Minibinder design against a phosphotyrosine protein phosphatase I domain-containing protein

The target is a phosphotyrosine protein phosphatase I domain-containing protein from an Actinomycetes bacterium.

Target sequence: MKKVLFVCVGNAGRSQMAQAFYERRGGEARSAGSRPETEVHQAVGEAMEEIGVDIWNRRPKRLEQADVEWADVVVRMRCGDVCPVISGKEYLDWNLTDPAGLCLEEVRELRAVIEQKVAAL

Starting binder: SEEEERAVRRHVRRFRELSEALEEVLGLPDPRGEGRELYERTLRNMRDLRLYVERWRGRFPEGSPYRREFERLREEVERLIERLRRAQ

Here is the predicted structure of the unmutated complex.
């Protein structure tokens, strides 16, 4: 399976969920943020726990050049212009809503979208 | 443990955020338009926090200091919801 790097702004929602879904399928993944938060969003952690996935111990981290170099595929989730672009590497762009401030029901909807997109990788 | 302390602090932080959101709602003169949307979003978020607090409370045995923290938070969240509903 290809090595995938998932990148969003905070690394506290979208990219954490995506990493967890890819790992559940036996894939090798990392995630990072262009402006990382201190911890996973409450609603995101709760939504993932509902489907048996524990991400509470995940720590948001800053995107580094080494992560981009490591990946076969880089998936960008509105991370802005700070994501380095390496010639010849595969980049995908997913236009996904930032879960910050969303209620649990809205996060559940985002979770389902991310699961389906990860399944197609 | 450190994970359990982080969980308590995460819920307390969320409670403070929703307390601030309540004050923002109370400062709005308009029960319609943008004011109604903020009110309803704030209420949904408070109900979600009530659910989270109950789930986390249930993870700890009776007598646990963490269970007592979540029991206290449950009472505080119920009061916050009541204050918001009275603002309607």
């Amino acid at each position: 399976m290809k090595k995938v790097l998932f990148v969003c702004v905070g690394n506290a929602g979208r990219s954490q969920m995506a990493q967890a879904f890819y790992e559940r399928r036996g894939g090798e993944a990392r995630s990072a943020g262009s402006r990382p938060e201190t911890e996973v969003h409450q609603a995101v952690g709760e939504a993932m726990e509902e489907i048996g996935v524990d991400i509470w111990n995940r720590r948001p981290k800053r995107l580094e050049q080494a992560d981009v170099e490591w990946a076969d595929v880089v998936v960008r989730m509105r991370c802005g212009d700070v994501c380095p672009v390496i010639s010849g590497k595969e980049y995908l762009d997913w236009n996904l809503t930032d879960p910050a401030g969303l209620c649990l029901e809205e996060v559940r909807e985002l979770r389902a979208v991310i699961e389906q997109k990860v399944a197609a990788l | 443990s450190e994970e359990e302390e982080r969980a308590v602090r995460r819920h307390v932080r969320r409670f403070r955020e929703l307390s601030e959101a309540l004050e923002e709602v109370l400062g709005l003169p308009d029960p319609r338009g943008e004011g109604r949307e903020l009110y309803e979003r704030t209420l949904r978020n408070m109900r979600d926090l009530r659910l989270y607090v109950e789930r986390w409370r249930g993870r700890f045995p009776e007598g646990s200091p963490y269970r007592r923290e979540f029991e206290r938070l449950r009472e505080e969240v119920e009061r916050l919801i009541e204050r918001l509903r009275r603002a309607q």

Every structure here is predicted, and the binding outcomes are computed from those structures rather than measured.

Variant 1. When Asn45His is introduced, the complex is predicted to be much weaker than with the parent sequence (the best design so far, here the starting binder). Asn45, in the binder's second helix, only grazes the target loop at Gly101, Leu102 and Cys103. A histidine ring may be too bulky there, but the variant has no reliable placement on the target, so its contacts cannot be read.

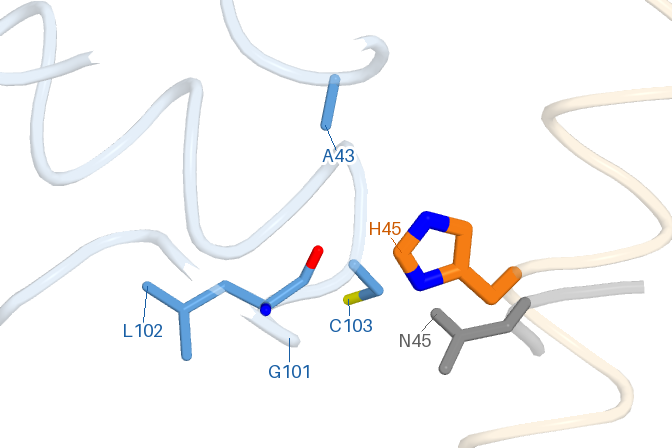
Asn45His overlaid on the parent pose near target Ala43, Gly101, Leu102 and Cys103, with the old side chain gray, the new one orange and target residues blue. Only one of the repeated predictions is pictured each time, with dashes for its possible hydrogen bonds; a bond that most other predictions lack is treated as absent in the text.

Variant 2. Should the binder carry His11Phe/Asn45His/Tyr52Phe, its predicted affinity falls sharply. In the parent, His11 in the first helix hydrogen-bonds to target Gln42, while Tyr52 in the second rests against target Gln42, Glu46 and Leu104. No dependable complex emerges. Asn45His is costly enough alone that this says little about the phenylalanines.

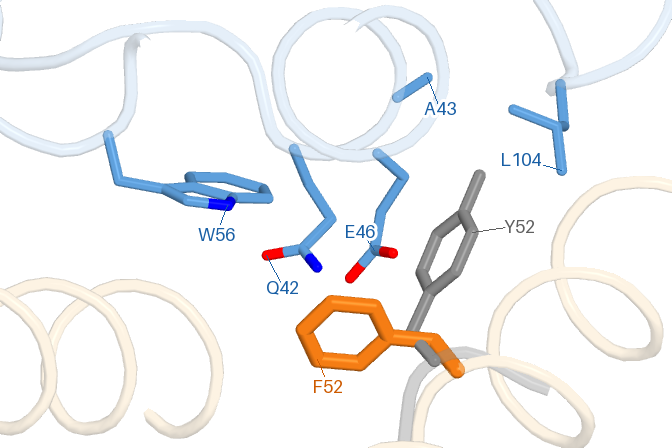
Tyr52Phe overlaid on the parent pose, with target Gln42, Ala43, Glu46, Trp56 and Leu104.

Variant 3. Against the parent sequence, Pro31Arg/Gly35Ser/Asn45His is predicted to make a far poorer binder. Neither Pro31, in a binder loop, nor Gly35, in the second helix, keeps any contact with the target. Replacing them does not offset Asn45His, and the docking is again uncertain.

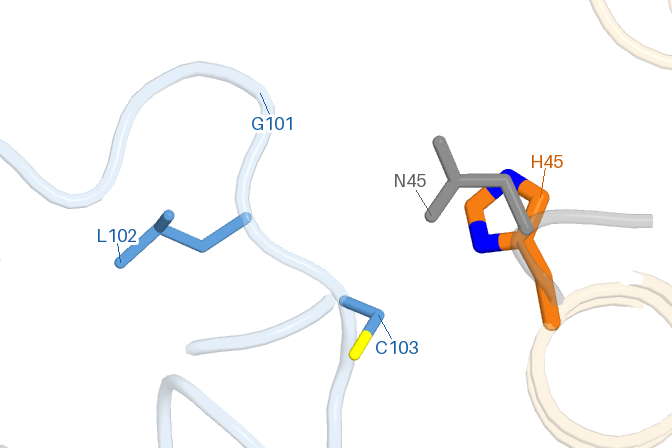
Asn45His beside target Gly101, Leu102 and Cys103.

Variant 4. The Tyr52Phe mutant is expected to bind much less avidly than the parent sequence. Phenylalanine keeps the ring that lies against target Gln42, Glu46 and Leu104, dropping only the hydroxyl. Tyr52 has no modelled hydrogen bond to the target, so the contacts do not explain why this binder no longer settles into a clear position.

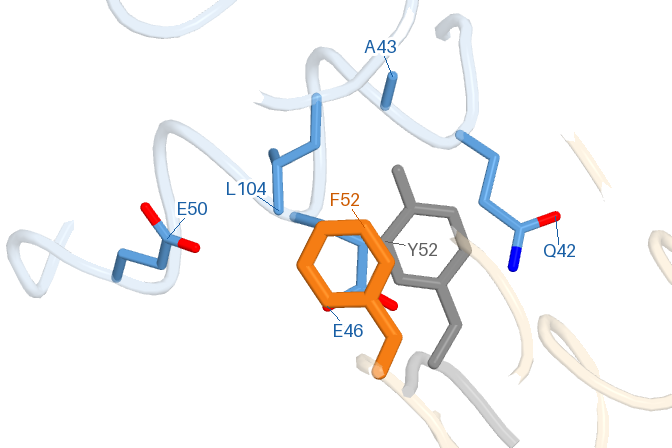
Tyr52Phe with target Gln42, Ala43, Glu46, Glu50 and Leu104.

Variant 5. Grafting His11Phe alone onto the parent sequence greatly loosens its predicted grip. His11 both touches and hydrogen-bonds to target Gln42, and a phenyl ring can offer only the nonpolar part of that. The missing bond may matter in this background, though the modelled complex is too uncertain to confirm it.

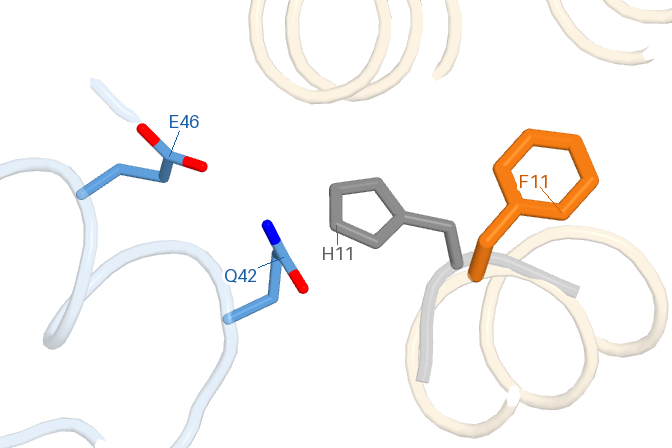
His11Phe overlaid on the parent pose, with target Gln42 and Glu46.

Variant 6. With Glu3Phe, the computed complex is far weaker. Glu3, near the start of the first helix, lies against target Asn57 and hydrogen-bonds to it. Phenylalanine cannot make that bond, and no convincing arrangement is found, which suggests that this spot prefers a polar side chain.

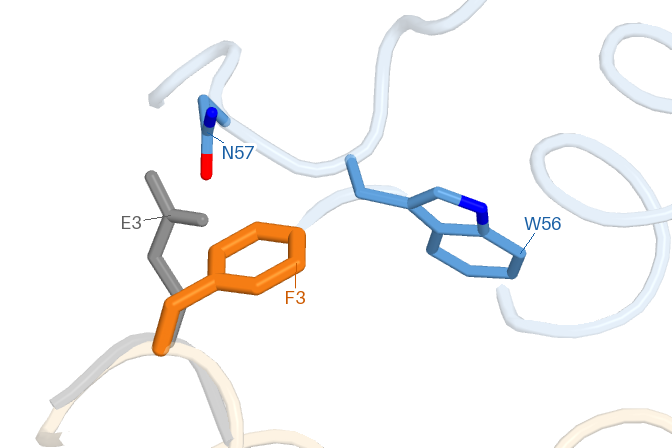
Glu3Phe overlaid on the parent pose, with target Trp56 and Asn57.

Variant 7. If the binder carries Arg10His, its predicted affinity drops steeply. Arg10 stretches from the first helix across target Glu39, Gln42 and Trp56, hydrogen-bonding to Gln42. Histidine is shorter and mostly uncharged, so it probably cannot span that patch or complement Glu39. The variant has no well-defined binding mode.

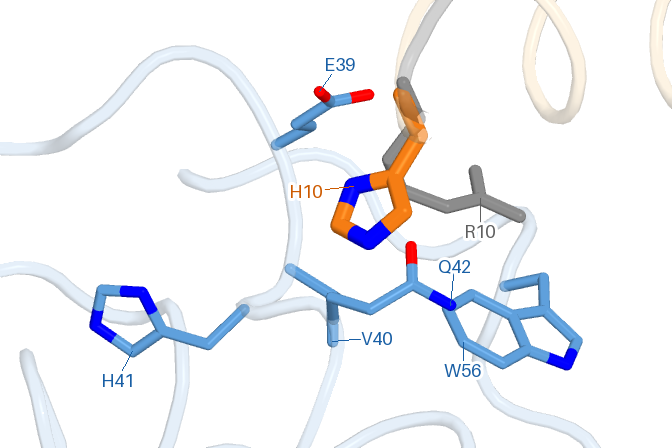
Arg10His overlaid on the parent pose, with target Glu39, Val40, His41, Gln42 and Trp56.

Variant 8. Leu28Ala/Asn45His/Tyr52Phe is predicted to leave the binder much poorer than the parent sequence. Leu28 is a loop residue with no lasting target contact. Trimming it does not rescue two swaps that each fare badly alone, and the binder's position remains unresolved.

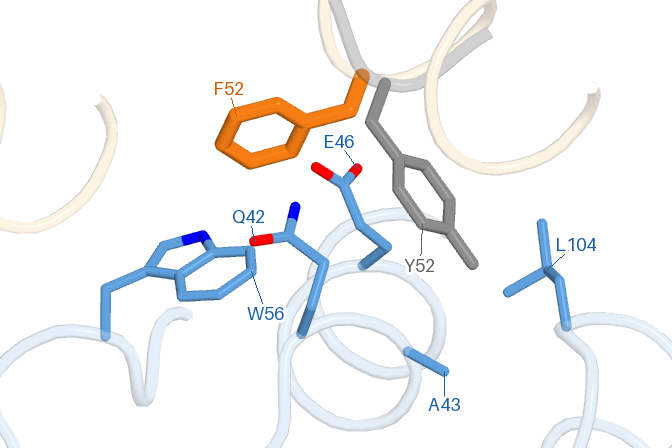
Tyr52Phe overlaid on the parent pose, with target Gln42, Ala43, Glu46, Trp56 and Leu104.

Variant 9. The Asn45Thr mutant should, by prediction, bind far less avidly than the parent sequence. Threonine is small and polar, yet it too gives no trustworthy complex, so bulk cannot be the whole story at this position. Asparagine's amide may particularly suit the target loop from Gly101 to Cys103, despite its light contact.

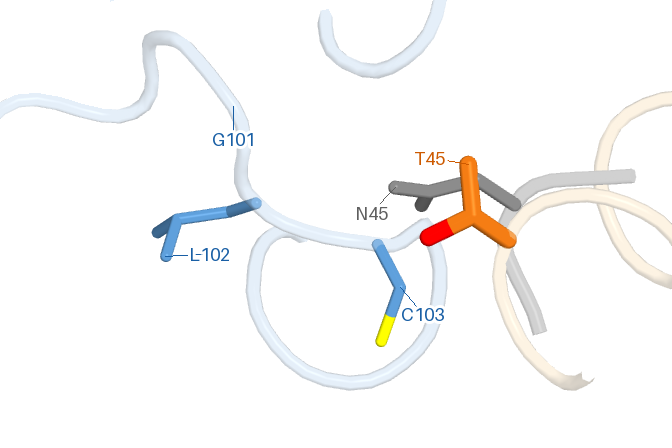
Asn45Thr overlaid on the parent pose, with target Gly101, Leu102 and Cys103.

Variant 10. Putting Arg55Met into the parent sequence loosens the modelled grip severely. Arg55, in the second helix, forms salt bridges with target Glu46 and Glu50, although it also sits near the positive target Arg108. Methionine keeps much of the length but none of the charge, and the docking becomes unreliable. The two bridges apparently outweigh any repulsion.

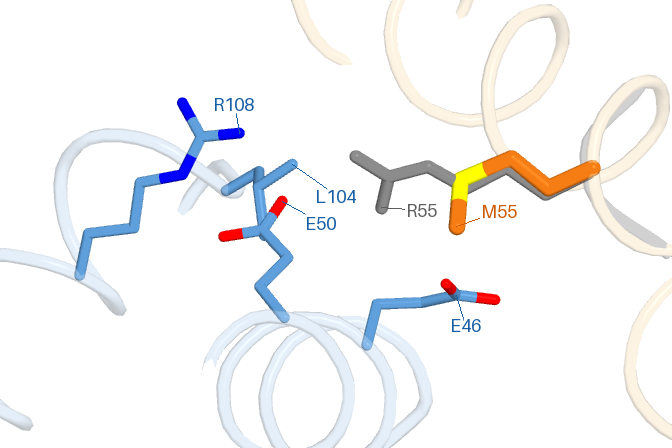
Arg55Met overlaid on the parent pose, with target Glu46, Glu50, Leu104 and Arg108.

Variant 11. When Glu3Gln/Arg10Lys/Tyr52Leu is introduced, the predicted complex is much weaker. Gln3 could in principle still bond to target Asn57, but Lys10 lacks the flat guanidinium group arginine brings to target Glu39, Gln42 and Trp56, and Leu52 gives up the ring beside target Leu104. With three changes and no clear bound structure, none can be singled out.

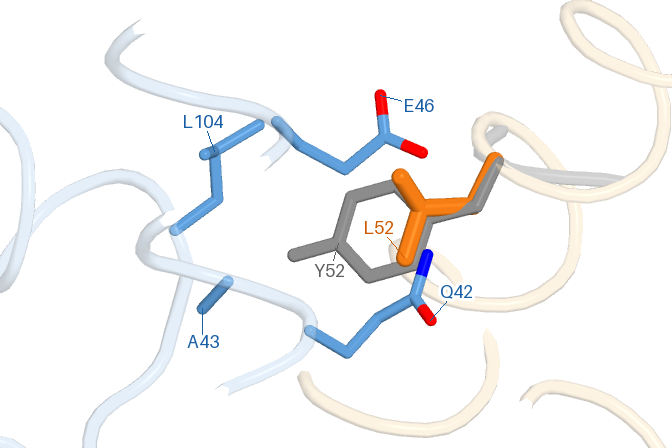
Tyr52Leu overlaid on the parent pose, with target Gln42, Ala43, Glu46 and Leu104.

Variant 12. Should the binder carry Asp48Ser, its computed affinity falls a long way. Asp48, in the second helix, sits against target Leu104 and hydrogen-bonds to its backbone. A backbone partner has little freedom to move, so the shorter, neutral serine may simply fall short. The model cannot place this variant with any certainty.

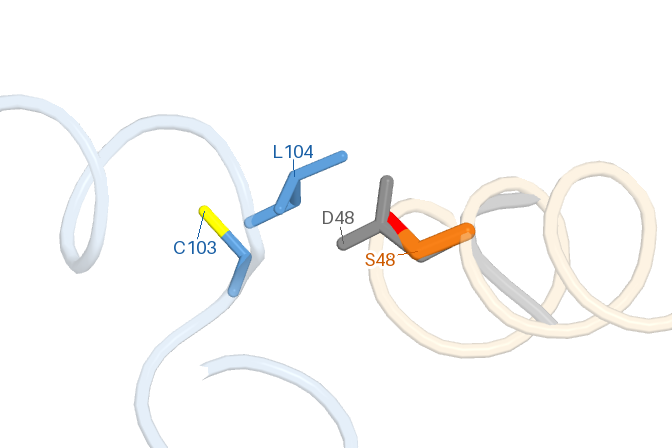
Asp48Ser overlaid on the parent pose, with target Cys103 and Leu104.

Variant 13. Against the parent sequence, His11Gln is predicted to give a far poorer binder. Glutamine could still hydrogen-bond to target Gln42, but no reliable complex forms in the model. Hydrogen-bonding ability alone therefore seems insufficient, and the shape of a ring against Gln42 may count as well.

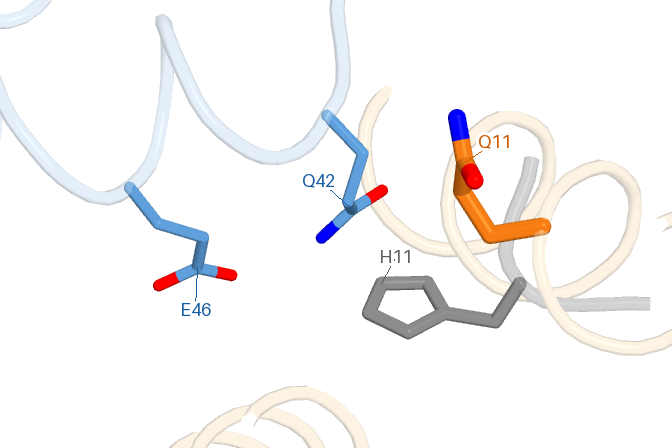
His11Gln overlaid on the parent pose, with target Gln42 and Glu46.

Variant 14. The Arg44Lys/Asn45Ile/Arg59Leu mutant is expected to bind much less avidly. In the parent's second helix, Arg44 leans on target Cys103, Asn45 brushes the same loop, and Arg59 pairs with target Glu49. Leucine cannot keep that salt bridge, and position 45 has already proved sensitive. The placement is uncertain, and the effects cannot be separated.

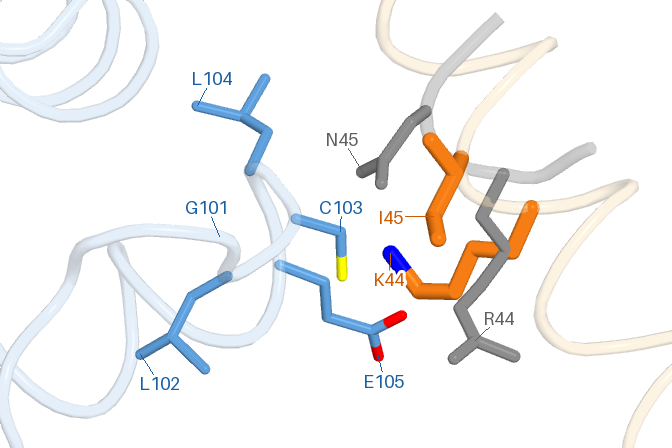
Asn45Ile and Arg44Lys overlaid on the parent pose, with target Gly101, Leu102, Cys103, Leu104 and Glu105.

Variant 15. Grafting Met46Leu onto the parent sequence improves its predicted grip. Position 46 of the binder lies in the second helix, and neither residue there holds a contact with the target. The gain appears elsewhere, as a salt bridge from binder Arg10 to target Glu39. Leucine is less flexible than methionine and favors helices, so it may steady the fold, though that is an inference. Met46Leu joins the parent sequence.

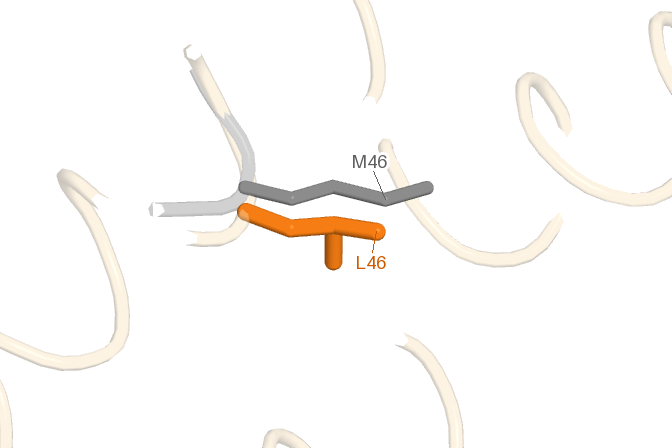
Met46Leu, with no target residue close enough to be drawn.

Variant 16. When Glu3Arg is introduced into the new parent sequence, the predicted complex is about as tight as before. Arg3 gives up the contact and hydrogen bond with target Asn57, and instead forms a salt bridge with target Asp54 and lies against target Trp56. The trade appears to be even, and the parent keeps Glu3.

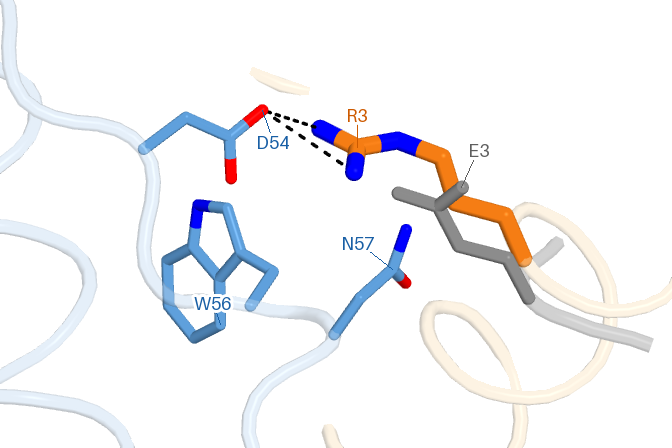
Glu3Arg with target Asp54, Trp56 and Asn57.

Variant 17. Should the binder carry Glu3Arg/His11Phe/Tyr52Phe, its predicted affinity rises above that of the Met46Leu parent. Arg3 now reaches target Asp54 and Trp56 while also hydrogen-bonding to Asn57. Phe11 stays against target Gln42 without histidine's hydrogen bond, and Phe52 adds target Ala43 to the Gln42, Glu46 and Leu104 that tyrosine covered. Along the first helix, binder Arg6 gains contact with target Arg59 and a hydrogen bond to the target Arg58 backbone, and binder Arg13 bonds to target Thr38. In exchange, binder Arg10 and Arg13 lose their salt bridges to target Glu39, and Arg10 no longer nestles against Gln42. Each phenylalanine was damaging alone in the starting binder, and Glu3Arg alone was neutral, so the gain seems to depend on the combination, perhaps with Leu46. No single swap earns the credit, and all three are kept.

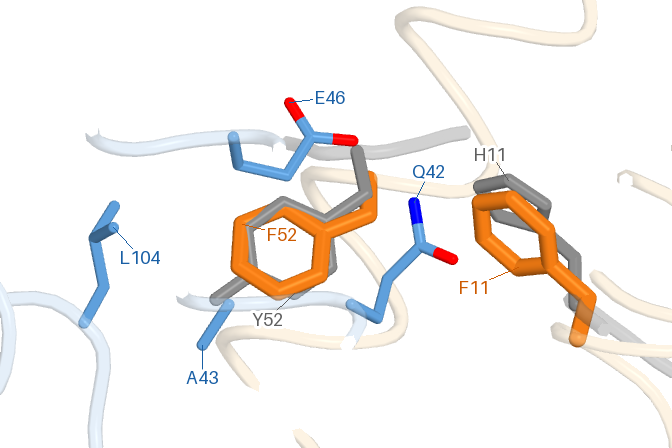
Tyr52Phe and His11Phe with target Gln42, Ala43, Glu46 and Leu104.

The best design overall is Glu3Arg/His11Phe/Met46Leu/Tyr52Phe, which has a confidently modelled interface and is predicted to bind far better than the starting binder.

Final binder: SEREERAVRRFVRRFRELSEALEEVLGLPDPRGEGRELYERTLRNLRDLRLFVERWRGRFPEGSPYRREFERLREEVERLIERLRRAQ

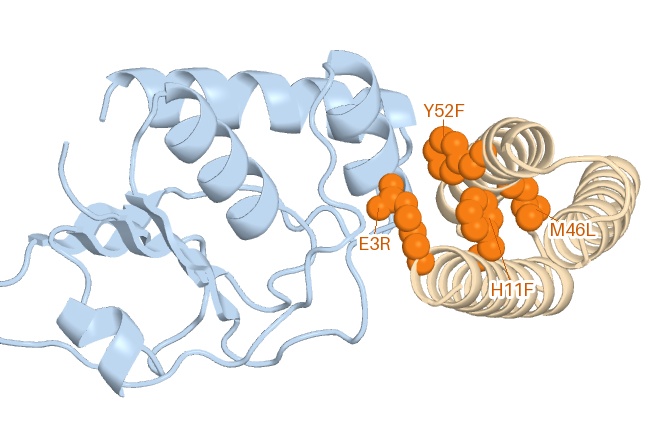
The whole final complex, with the target pale blue, the binder pale orange and the side chains that differ from the start as orange spheres.

The predictions favor a binder that meets this target's acidic residues with arginines. In the final model, binder Arg55 pairs with target Glu46 and Glu50, Arg59 with Glu49, Arg3 with Asp54, and Arg6 with Glu39. Binder Arg10 spans target Glu39 and Trp56 and bonds to Gln42. One pair runs the other way, from binder Glu2 to target Arg59.

Around target Gln42, Ala43, Glu46 and Leu104, the models favor rings at binder positions 11 and 52, with binder Trp56 bonding to Glu46. At the target stretch from Gly101 to Leu104, they favor Asn45 and Asp48, which hydrogen-bond to the backbone of Gly101 and Leu104 respectively, with binder Arg44 against Cys103. Away from the interface, they prefer leucine at binder position 46.

The swaps to avoid, by these predictions, are those that replace Asn45, shorten Arg10 or Asp48, neutralize Arg55, or put phenylalanine at position 3 or glutamine at 11. All were tested only in the starting binder, and background matters: phenylalanines at 11 and 52 are favored only when they come together with Arg3 and Leu46.